Client: The target is the acyl carrier protein of Mycolicibacterium fluoranthenivorans.

Target sequence: MSDTVKGMTATREEVLLAVRELIAERLEIPLAEVPPEAPLFELSGMDSLKLMHGMLLVEQRFGVTVDTNKAITVQTVQDLADLLLSSMEDN

Starting binder: MSFEEFAREVKKLAEESFDDAVDFILENVDEVMEIEDDKEFKVQAFGIMREIFKILDEALEKNPDKEEKIDKLYEKLRKKFSKRWLKLR

Modelled complex:
């Protein structure tokens, strides 16, 4: 069906899915183990370095740069997706 | 040294010698991250690591034989970040 992200616009669900997929890939766990409500540091194998690196990769995929002051407040997978979505809307 | 001077030197060294860039990071990162306020540390560390990851990901793609040296660097950084990052909950 859809084989690419359309242009520079992404929906909330597309952003959430992309974040969940990136996290699951980096932690080498199934996507199902990365639900939106999961606290990031309770995910198997997550640490600060992996989170910061994953944030960079998502920024590159969506062509945005998140505010570092806001990035340190992120707690859950959904929080991270919402931060990225808001950064895209500001662009 | 400042964060900007550190990042500039890392980028310069990575273009000339991957090994020298890693050695420079290992020798200087503790000083650059010597920030007393935990919130400021987290913000500055995130900025620094964003640039380091960008530089090293590009360099590793061109020099895959340097993986072992990068693993050593990441282990040191992981220990420092995990200790202070978790304190800001």
């Amino acid at each position: 069906m859809s084989d690419t992200v359309k242009g520079m616009t992404a929906t909330r669900e597309e952003v959430l899915l992309a974040v969940r997929e990136l996290i699951a890939e980096r932690l080498e766990i199934p996507l199902a183990e990365v639900p939106p409500e999961a606290p990031l540091f309770e995910l198997s194998g997550m640490d600060s370095l992996k989170l910061m690196h994953g944030m960079l990769l998502v920024e590159q995929r969506f062509g945005v740069t998140v505010d570092t002051n806001k990035a340190i407040t992120v707690q859950t997978v959904q929080d991270l997706a919402d931060l990225l979505l808001s950064s895209m809307e500001d662009n | 040294m400042s964060f900007e001077e550190f990042a500039r030197e890392v980028k310069k060294l990575a273009e000339e010698s991957f090994d020298d860039a890693v050695d420079f990071i290992l020798e200087n990162v503790d000083e650059v991250m010597e920030i007393e306020d935990d919130k400021e540390f987290k913000v500055q560390a995130f900025g620094i690591m964003r640039e380091i990851f960008k530089i090293l990901d590009e360099a590793l793609e061109k020099n895959p034989d340097k993986e072992e040296k990068i693993d050593k660097l990441y282990e040191k950084l992981r220990k420092k970040f995990s200790k202070r990052w978790l304190k800001l909950r």

Consultant: All structures and binding effects here are predictions from modelled interfaces, not measurements.

Client: In the binder's third helix, Lys42 touches target Ile72, and Phe53 covers target Leu49, Met52 and His53. Does Lys42 to Arg with Phe53 to Leu help or hurt?

Consultant: It is predicted to hurt. No reliable pose emerges, perhaps because leucine covers less of that patch, though either edit could be responsible.

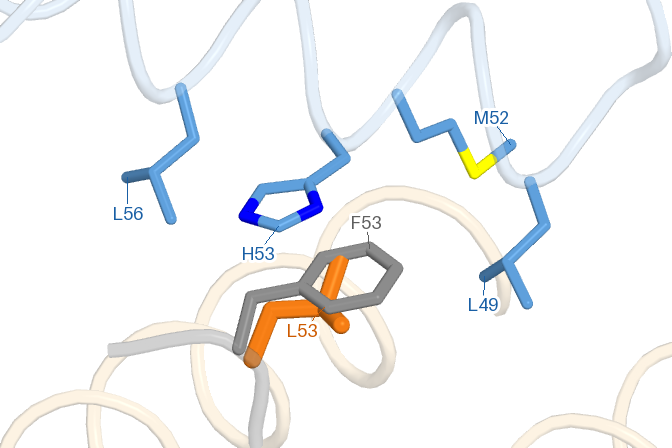
Phe53 to Leu beside target Leu49, Met52, His53 and Leu56, with the old side chain gray, the new orange and target residues blue. In every panel, a dashed line is a polar contact in that particular model; a bond that most other predictions lack is treated as absent in the text.

Client: Binder Phe46 contacts target Met52, Met55, Thr68 and Ala71, while Arg78, in the fourth helix, touches target Leu49 and forms a salt bridge with Asp47. How do Phe46 to Tyr and Arg78 to Val affect complex formation?

Consultant: It is predicted to be disfavoured. The pose is uncertain, possibly because valine cannot make that bridge.

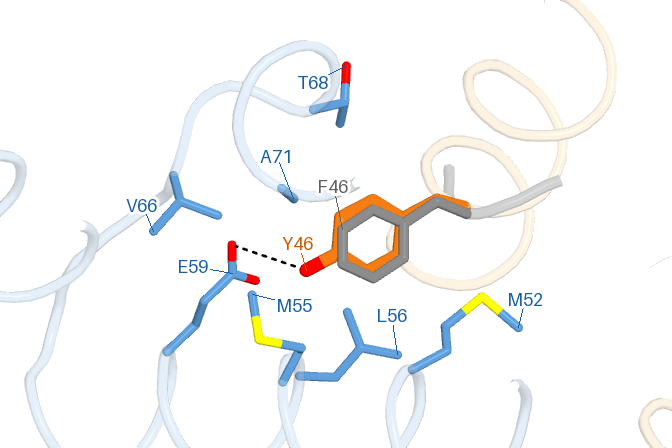
Phe46 to Tyr near target Met52, Met55, Glu59 and Thr68.

Client: Binder Ala45, in the third helix, only grazes target Met52. Is Ala45 to Val an improvement?

Consultant: Yes, a predicted improvement, and the new incumbent. Valine rests against Met52, its extra methyl groups probably filling a small hydrophobic gap.

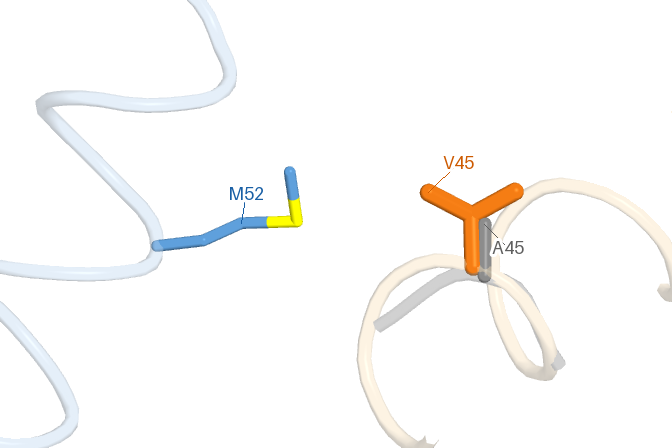
Ala45 to Val beside target Met52.

Client: Does Arg78 to Val alone, at target Asp47 and Leu49, help or hurt?

Consultant: It hurts badly in the prediction, leaving no dependable pose. This incumbent probably needs the salt bridge as a polar anchor.

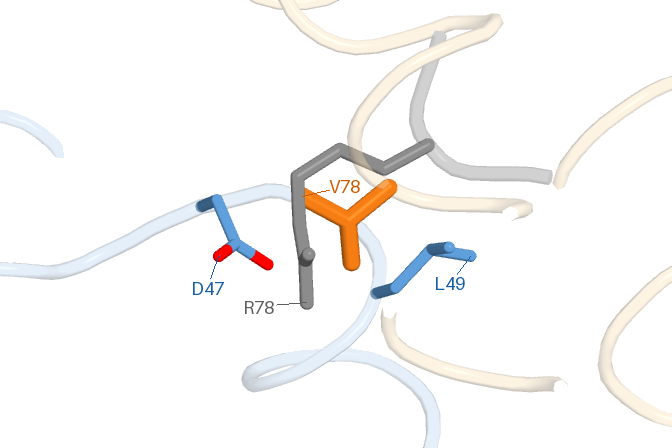
Arg78 to Val beside target Asp47 and Leu49.

Client: Neither binder Glu36, in a loop, nor Ser82, in the fourth helix, steadily touches the target. What do Glu36 to Lys and Ser82 to Asp do to complex formation?

Consultant: It is predicted to be favoured, so both carry forward. Lys36 makes no steady contact, but Asp82 hydrogen-bonds to the side chain and backbone of target Ser48. That may outweigh the nearby negative charge of target Asp47 and the loss of Arg78's salt bridge.

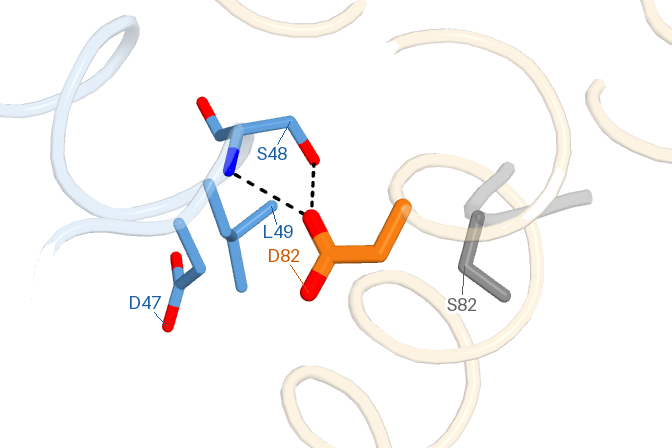
Ser82 to Asp beside target Asp47, Ser48 and Leu49.

Client: Binder Phe46 now touches target Met52, Thr68 and Ile72, and Arg78 still touches target Asp47 and Leu49. Do Phe46 to Tyr and Arg78 to Thr improve on the incumbent?

Consultant: No, they are predicted to be on par, and neither is kept. Tyrosine adds target Met55 and Ala71, while threonine loses Leu49. With Asp82 present, arginine seems dispensable.

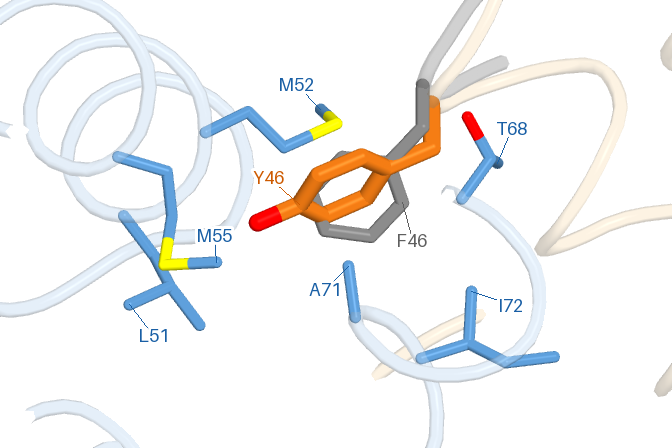
Phe46 to Tyr among target Met52, Met55, Thr68, Ala71 and Ile72.

Client: Take Phe46 to Tyr, Phe53 to Leu, Tyr74 to Phe and Arg89 to Asn. The original rings all touch target Leu49 or Met52, and the terminal arginine touches target Phe41. Help or hurt?

Consultant: They are predicted to hurt greatly. Tyr46 hydrogen-bonds to target Glu59 and Phe74 gains contacts, but Leu53 leaves target Leu49 and Met52, and both Asn89 and binder Trp85 lose target Phe41. Those hydrophobic losses probably dominate.

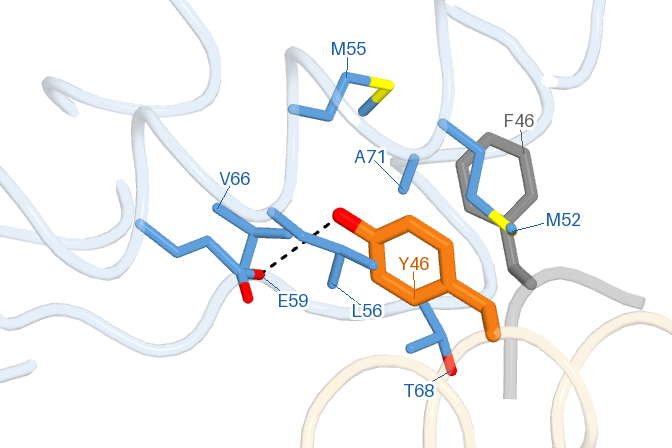
Phe46 to Tyr near target Met55, Leu56, Glu59 and Val66.

Client: Binder Phe53 and Phe81, on neighbouring helices, both touch target Leu49 and Met52. How does complex formation fare with Phe53 to Trp and Phe81 to His?

Consultant: It is predicted to be strongly disfavoured. His81 hydrogen-bonds to target Ser48, but both new residues lose Met52, and a polar bond may be poor compensation for that packing.

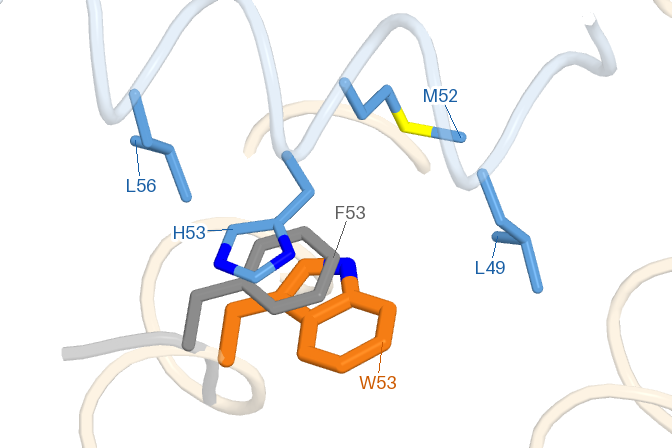
Phe53 to Trp beside target Leu49, Met52, His53 and Leu56.

Client: Binder Met1 has no steady contact, Val45 and Phe53 touch target Met52, and Arg89 touches target Phe41. Are Met1 to Pro, Val45 to Ile, Phe53 to Leu and Arg89 to Gln an improvement?

Consultant: No, a large predicted step backward, without a trustworthy pose. Leu53 is again a suspect, but the edits cannot be separated.

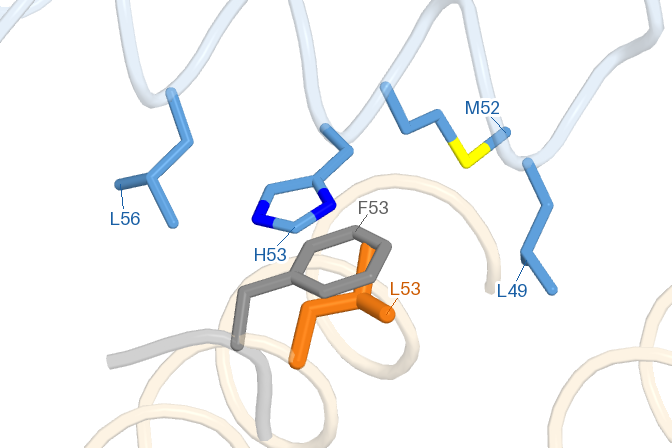
Phe53 to Leu near target Leu49, Met52, His53 and Leu56.

Client: Binder Lys54, in the third helix, leans on target Leu56. Does Lys54 to Leu help or hurt?

Consultant: Neither, by prediction, so lysine stays. Leucine keeps the contact, which lysine's hydrocarbon stem probably serves equally well.

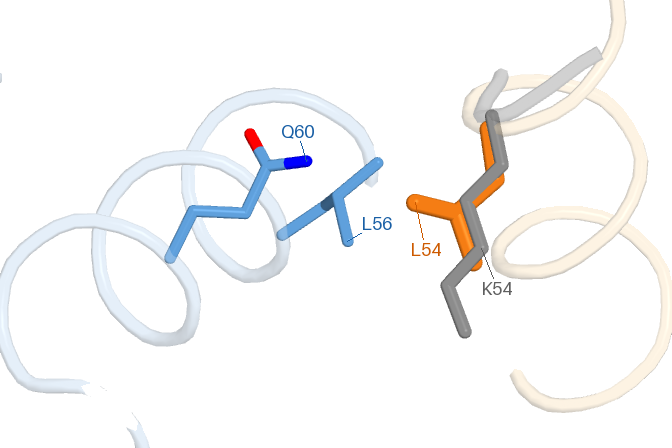
Lys54 to Leu beside target Leu56 and Gln60.

Client: Back at the rings on target Leu49 and Met52, how do Phe53 to Met and Phe81 to Met affect complex formation?

Consultant: It is predicted to be disfavoured. Both methionines keep those contacts, but Met53 loses target Leu56, and binder Val45 slips off target Met52. A flexible chain may brace position 53 less well than a ring.

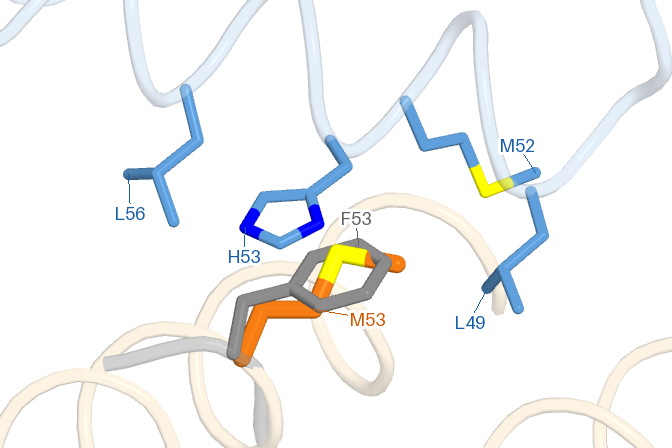
Phe53 to Met beside target Leu49, Met52, His53 and Leu56.

Client: In the third helix, binder Lys39 touches target Ile72, and Met49 touches target Leu49 and Met52. Are Lys39 to Phe and Met49 to Phe an improvement?

Consultant: No, they are a major step backward in the model. Phe39 retains Ile72, but Phe49 loses Leu49 and only brushes Met52. The rigid ring may fit poorly where methionine could bend.

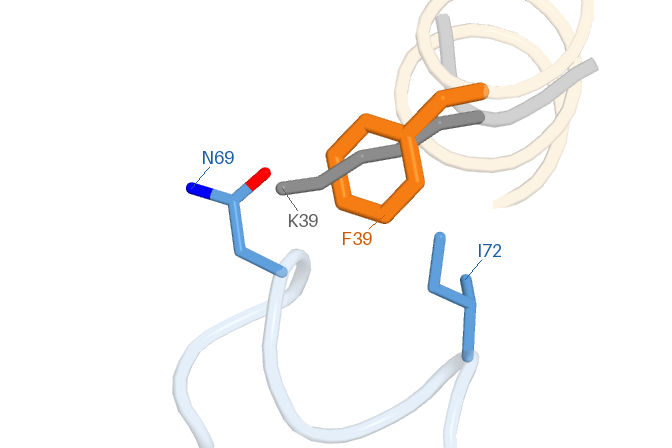
Lys39 to Phe beside target Asn69 and Ile72.

Client: Consider Phe46 to Tyr, at target Met52, Thr68 and Ile72; Arg78 to Val, at target Asp47 and Leu49; and Leu86 to Arg and Arg89 to Gln, both at target Phe41. Help or hurt?

Consultant: They are predicted to help, and all join the incumbent. Tyr46 adds target Met55 and Ala71, and Val78 keeps both neighbours. Arg86 and Gln89 retain Phe41 while hydrogen-bonding to the target backbone at Met46 and Val74, respectively. These bonds may secure the binder's tail, and Asp82 may explain why valine is now tolerated.

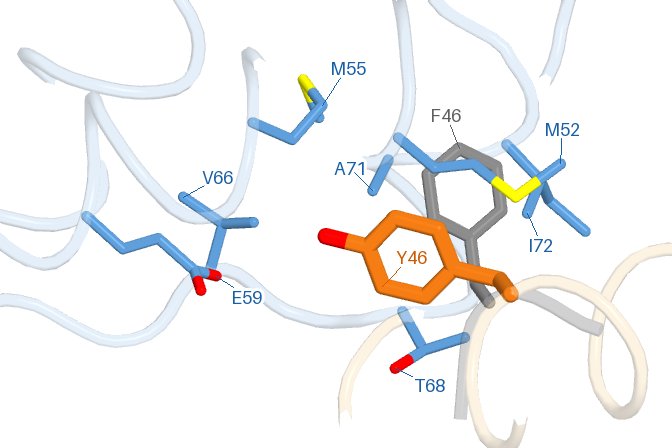
Phe46 to Tyr among target Met52, Met55, Thr68, Ala71 and Ile72.

Client: Binder Lys54 touches target Leu56, Val78 touches target Asp47 and Leu49, and Asp82 and Gln89 bond to target Ser48 and Val74. What happens to complex formation with Lys54 to Asp, Val78 to Ala, Asp82 to Phe and Gln89 to Leu?

Consultant: It is predicted to be heavily disfavoured, with no convincing pose. Phenylalanine and leucine side chains cannot make those hydrogen bonds, a plausible cause, though the smaller residues may also cost packing.

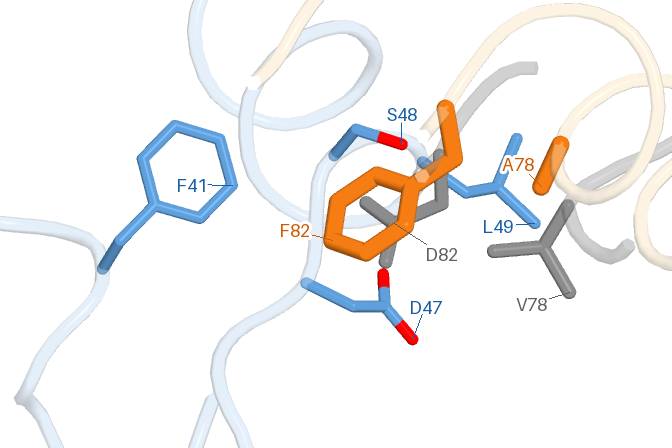
Asp82 to Phe and Val78 to Ala near target Phe41, Asp47, Ser48 and Leu49.

Client: Binder Gly47, in the third helix, has no steady contact, and Phe81 now just skims target Ser48. Are Gly47 to Glu and Phe81 to Val an improvement?

Consultant: Yes, a predicted improvement, and both are kept. Glu47 hydrogen-bonds to target Thr68, and Val81 nestles against target Leu49. Either contact could contribute, and replacing glycine may also steady the helix.

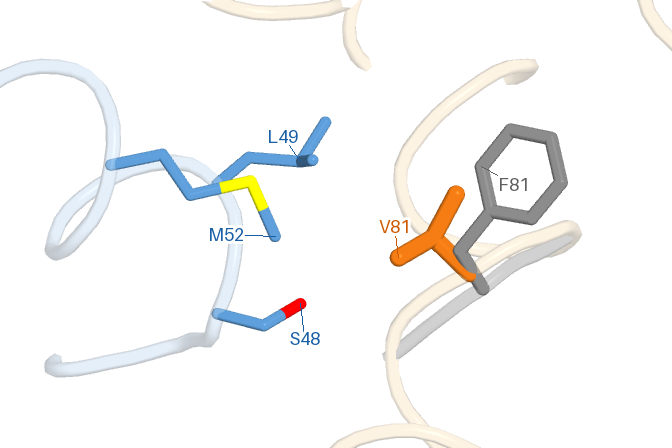
Phe81 to Val beside target Ser48, Leu49 and Met52.

Client: Binder Leu77, in the fourth helix, grazes target Leu49, while Gln89 holds target Phe41 and Val74. Do Leu77 to Arg and Gln89 to His help or hurt?

Consultant: They are predicted to hurt severely. Arg77 remains marginal, His89 loses both partners, and binder Tyr74 loses its bonds to target Asp47 and Lys50. A loosened tail may be partly responsible.

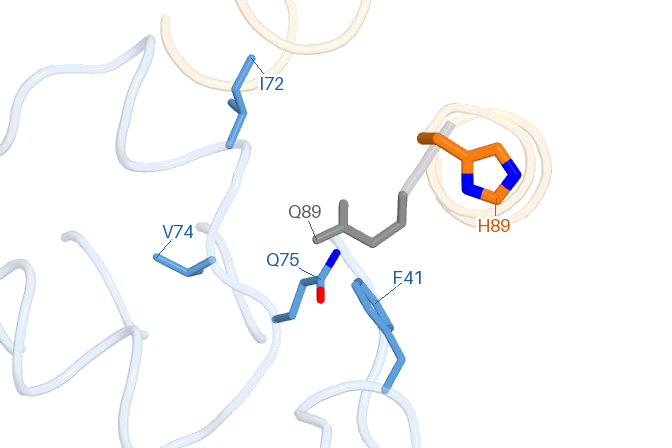
Gln89 to His near target Phe41, Ile72, Val74 and Gln75.

Client: Binder Met49 and Val78 flank target Leu49, Asp57 bonds to target His53, and Trp85 spans target Phe41, Ser48, Met52 and Ile72. How do Met49 to Ile, Asp57 to Ser, Val78 to Trp and Trp85 to Tyr affect complex formation?

Consultant: It is predicted to be sharply disfavoured. No pose is dependable, so crowding by Trp78 or poorer coverage by Tyr85 is conjecture.

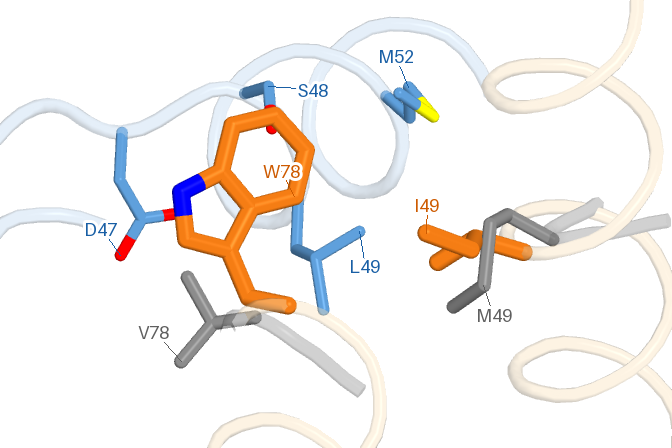
Val78 to Trp and Met49 to Ile, laid onto the incumbent's pose near target Asp47, Ser48, Leu49 and Met52.

Client: Binder Lys42 now bonds to the backbone of target Ile72, which Trp85 also touches. Are Lys42 to Arg and Trp85 to Asp an improvement?

Consultant: No, a large predicted setback, with the pose unresolved. A small, charged aspartate probably cannot replace tryptophan's broad hydrophobic face.

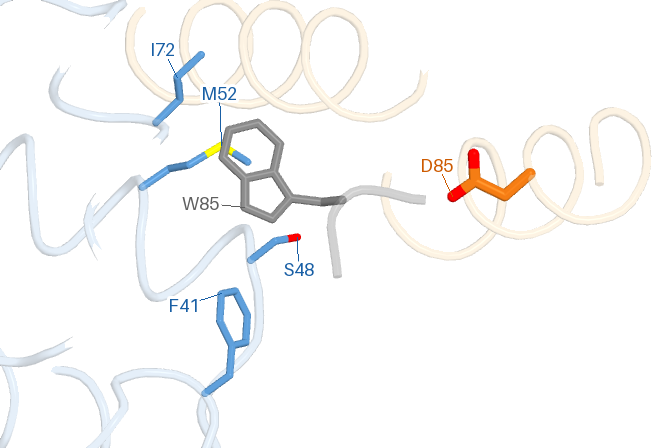
Trp85 to Asp, laid onto the incumbent's pose near target Phe41, Ser48, Met52 and Ile72.

Client: Do Lys42 to Glu and Glu47 to Gln, where the binder hydrogen-bonds to target Ile72 and Thr68, help or hurt?

Consultant: They are predicted to hurt. Both bonds disappear, which likely contributes: glutamate cannot donate to a backbone carbonyl, and neutral glutamine is a weaker acceptor than glutamate.

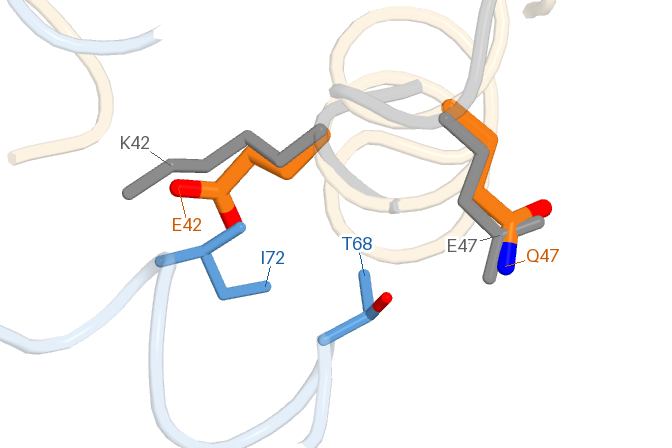
Lys42 to Glu and Glu47 to Gln beside target Thr68 and Ile72.

Client: Which design is best overall?

Consultant: The incumbent that gained Glu47 and Val81, predicted to bind far better than the start: MSFEEFAREVKKLAEESFDDAVDFILENVDEVMEIKDDKEFKVQVYEIMREIFKILDEALEKNPDKEEKIDKLYEKLVKKVDKRWRKLQ

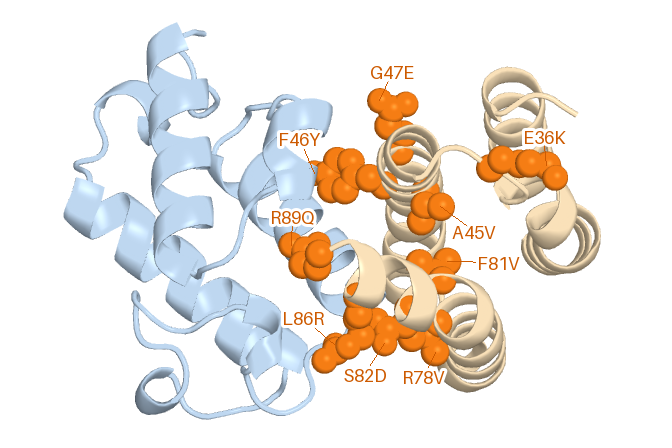
The final complex, with the target pale blue, the binder pale orange and side chains that differ from the start as orange spheres.

Client: What does this target want from a binder?

Consultant: The predictions favour hydrophobic cover over target Leu49, Met52, Phe41 and Ile72. The binder supplies it with compact valines at 45, 78 and 81, flexible Met49, and aromatic Tyr46, Phe53 and Trp85.

Around that core, they favour polar partners: binder Asp82 for target Ser48, Glu47 for Thr68, Arg50 for Glu59 and Asp57 for His53. Binder Lys42, Arg86 and Gln89 add bonds to the target's backbone.

They argue against replacing Phe53, Met49 or Trp85, or stripping those hydrogen bonds, although this evidence comes from combined edits. They also discourage removing Arg78's salt bridge before another polar anchor, such as Asp82, is in place.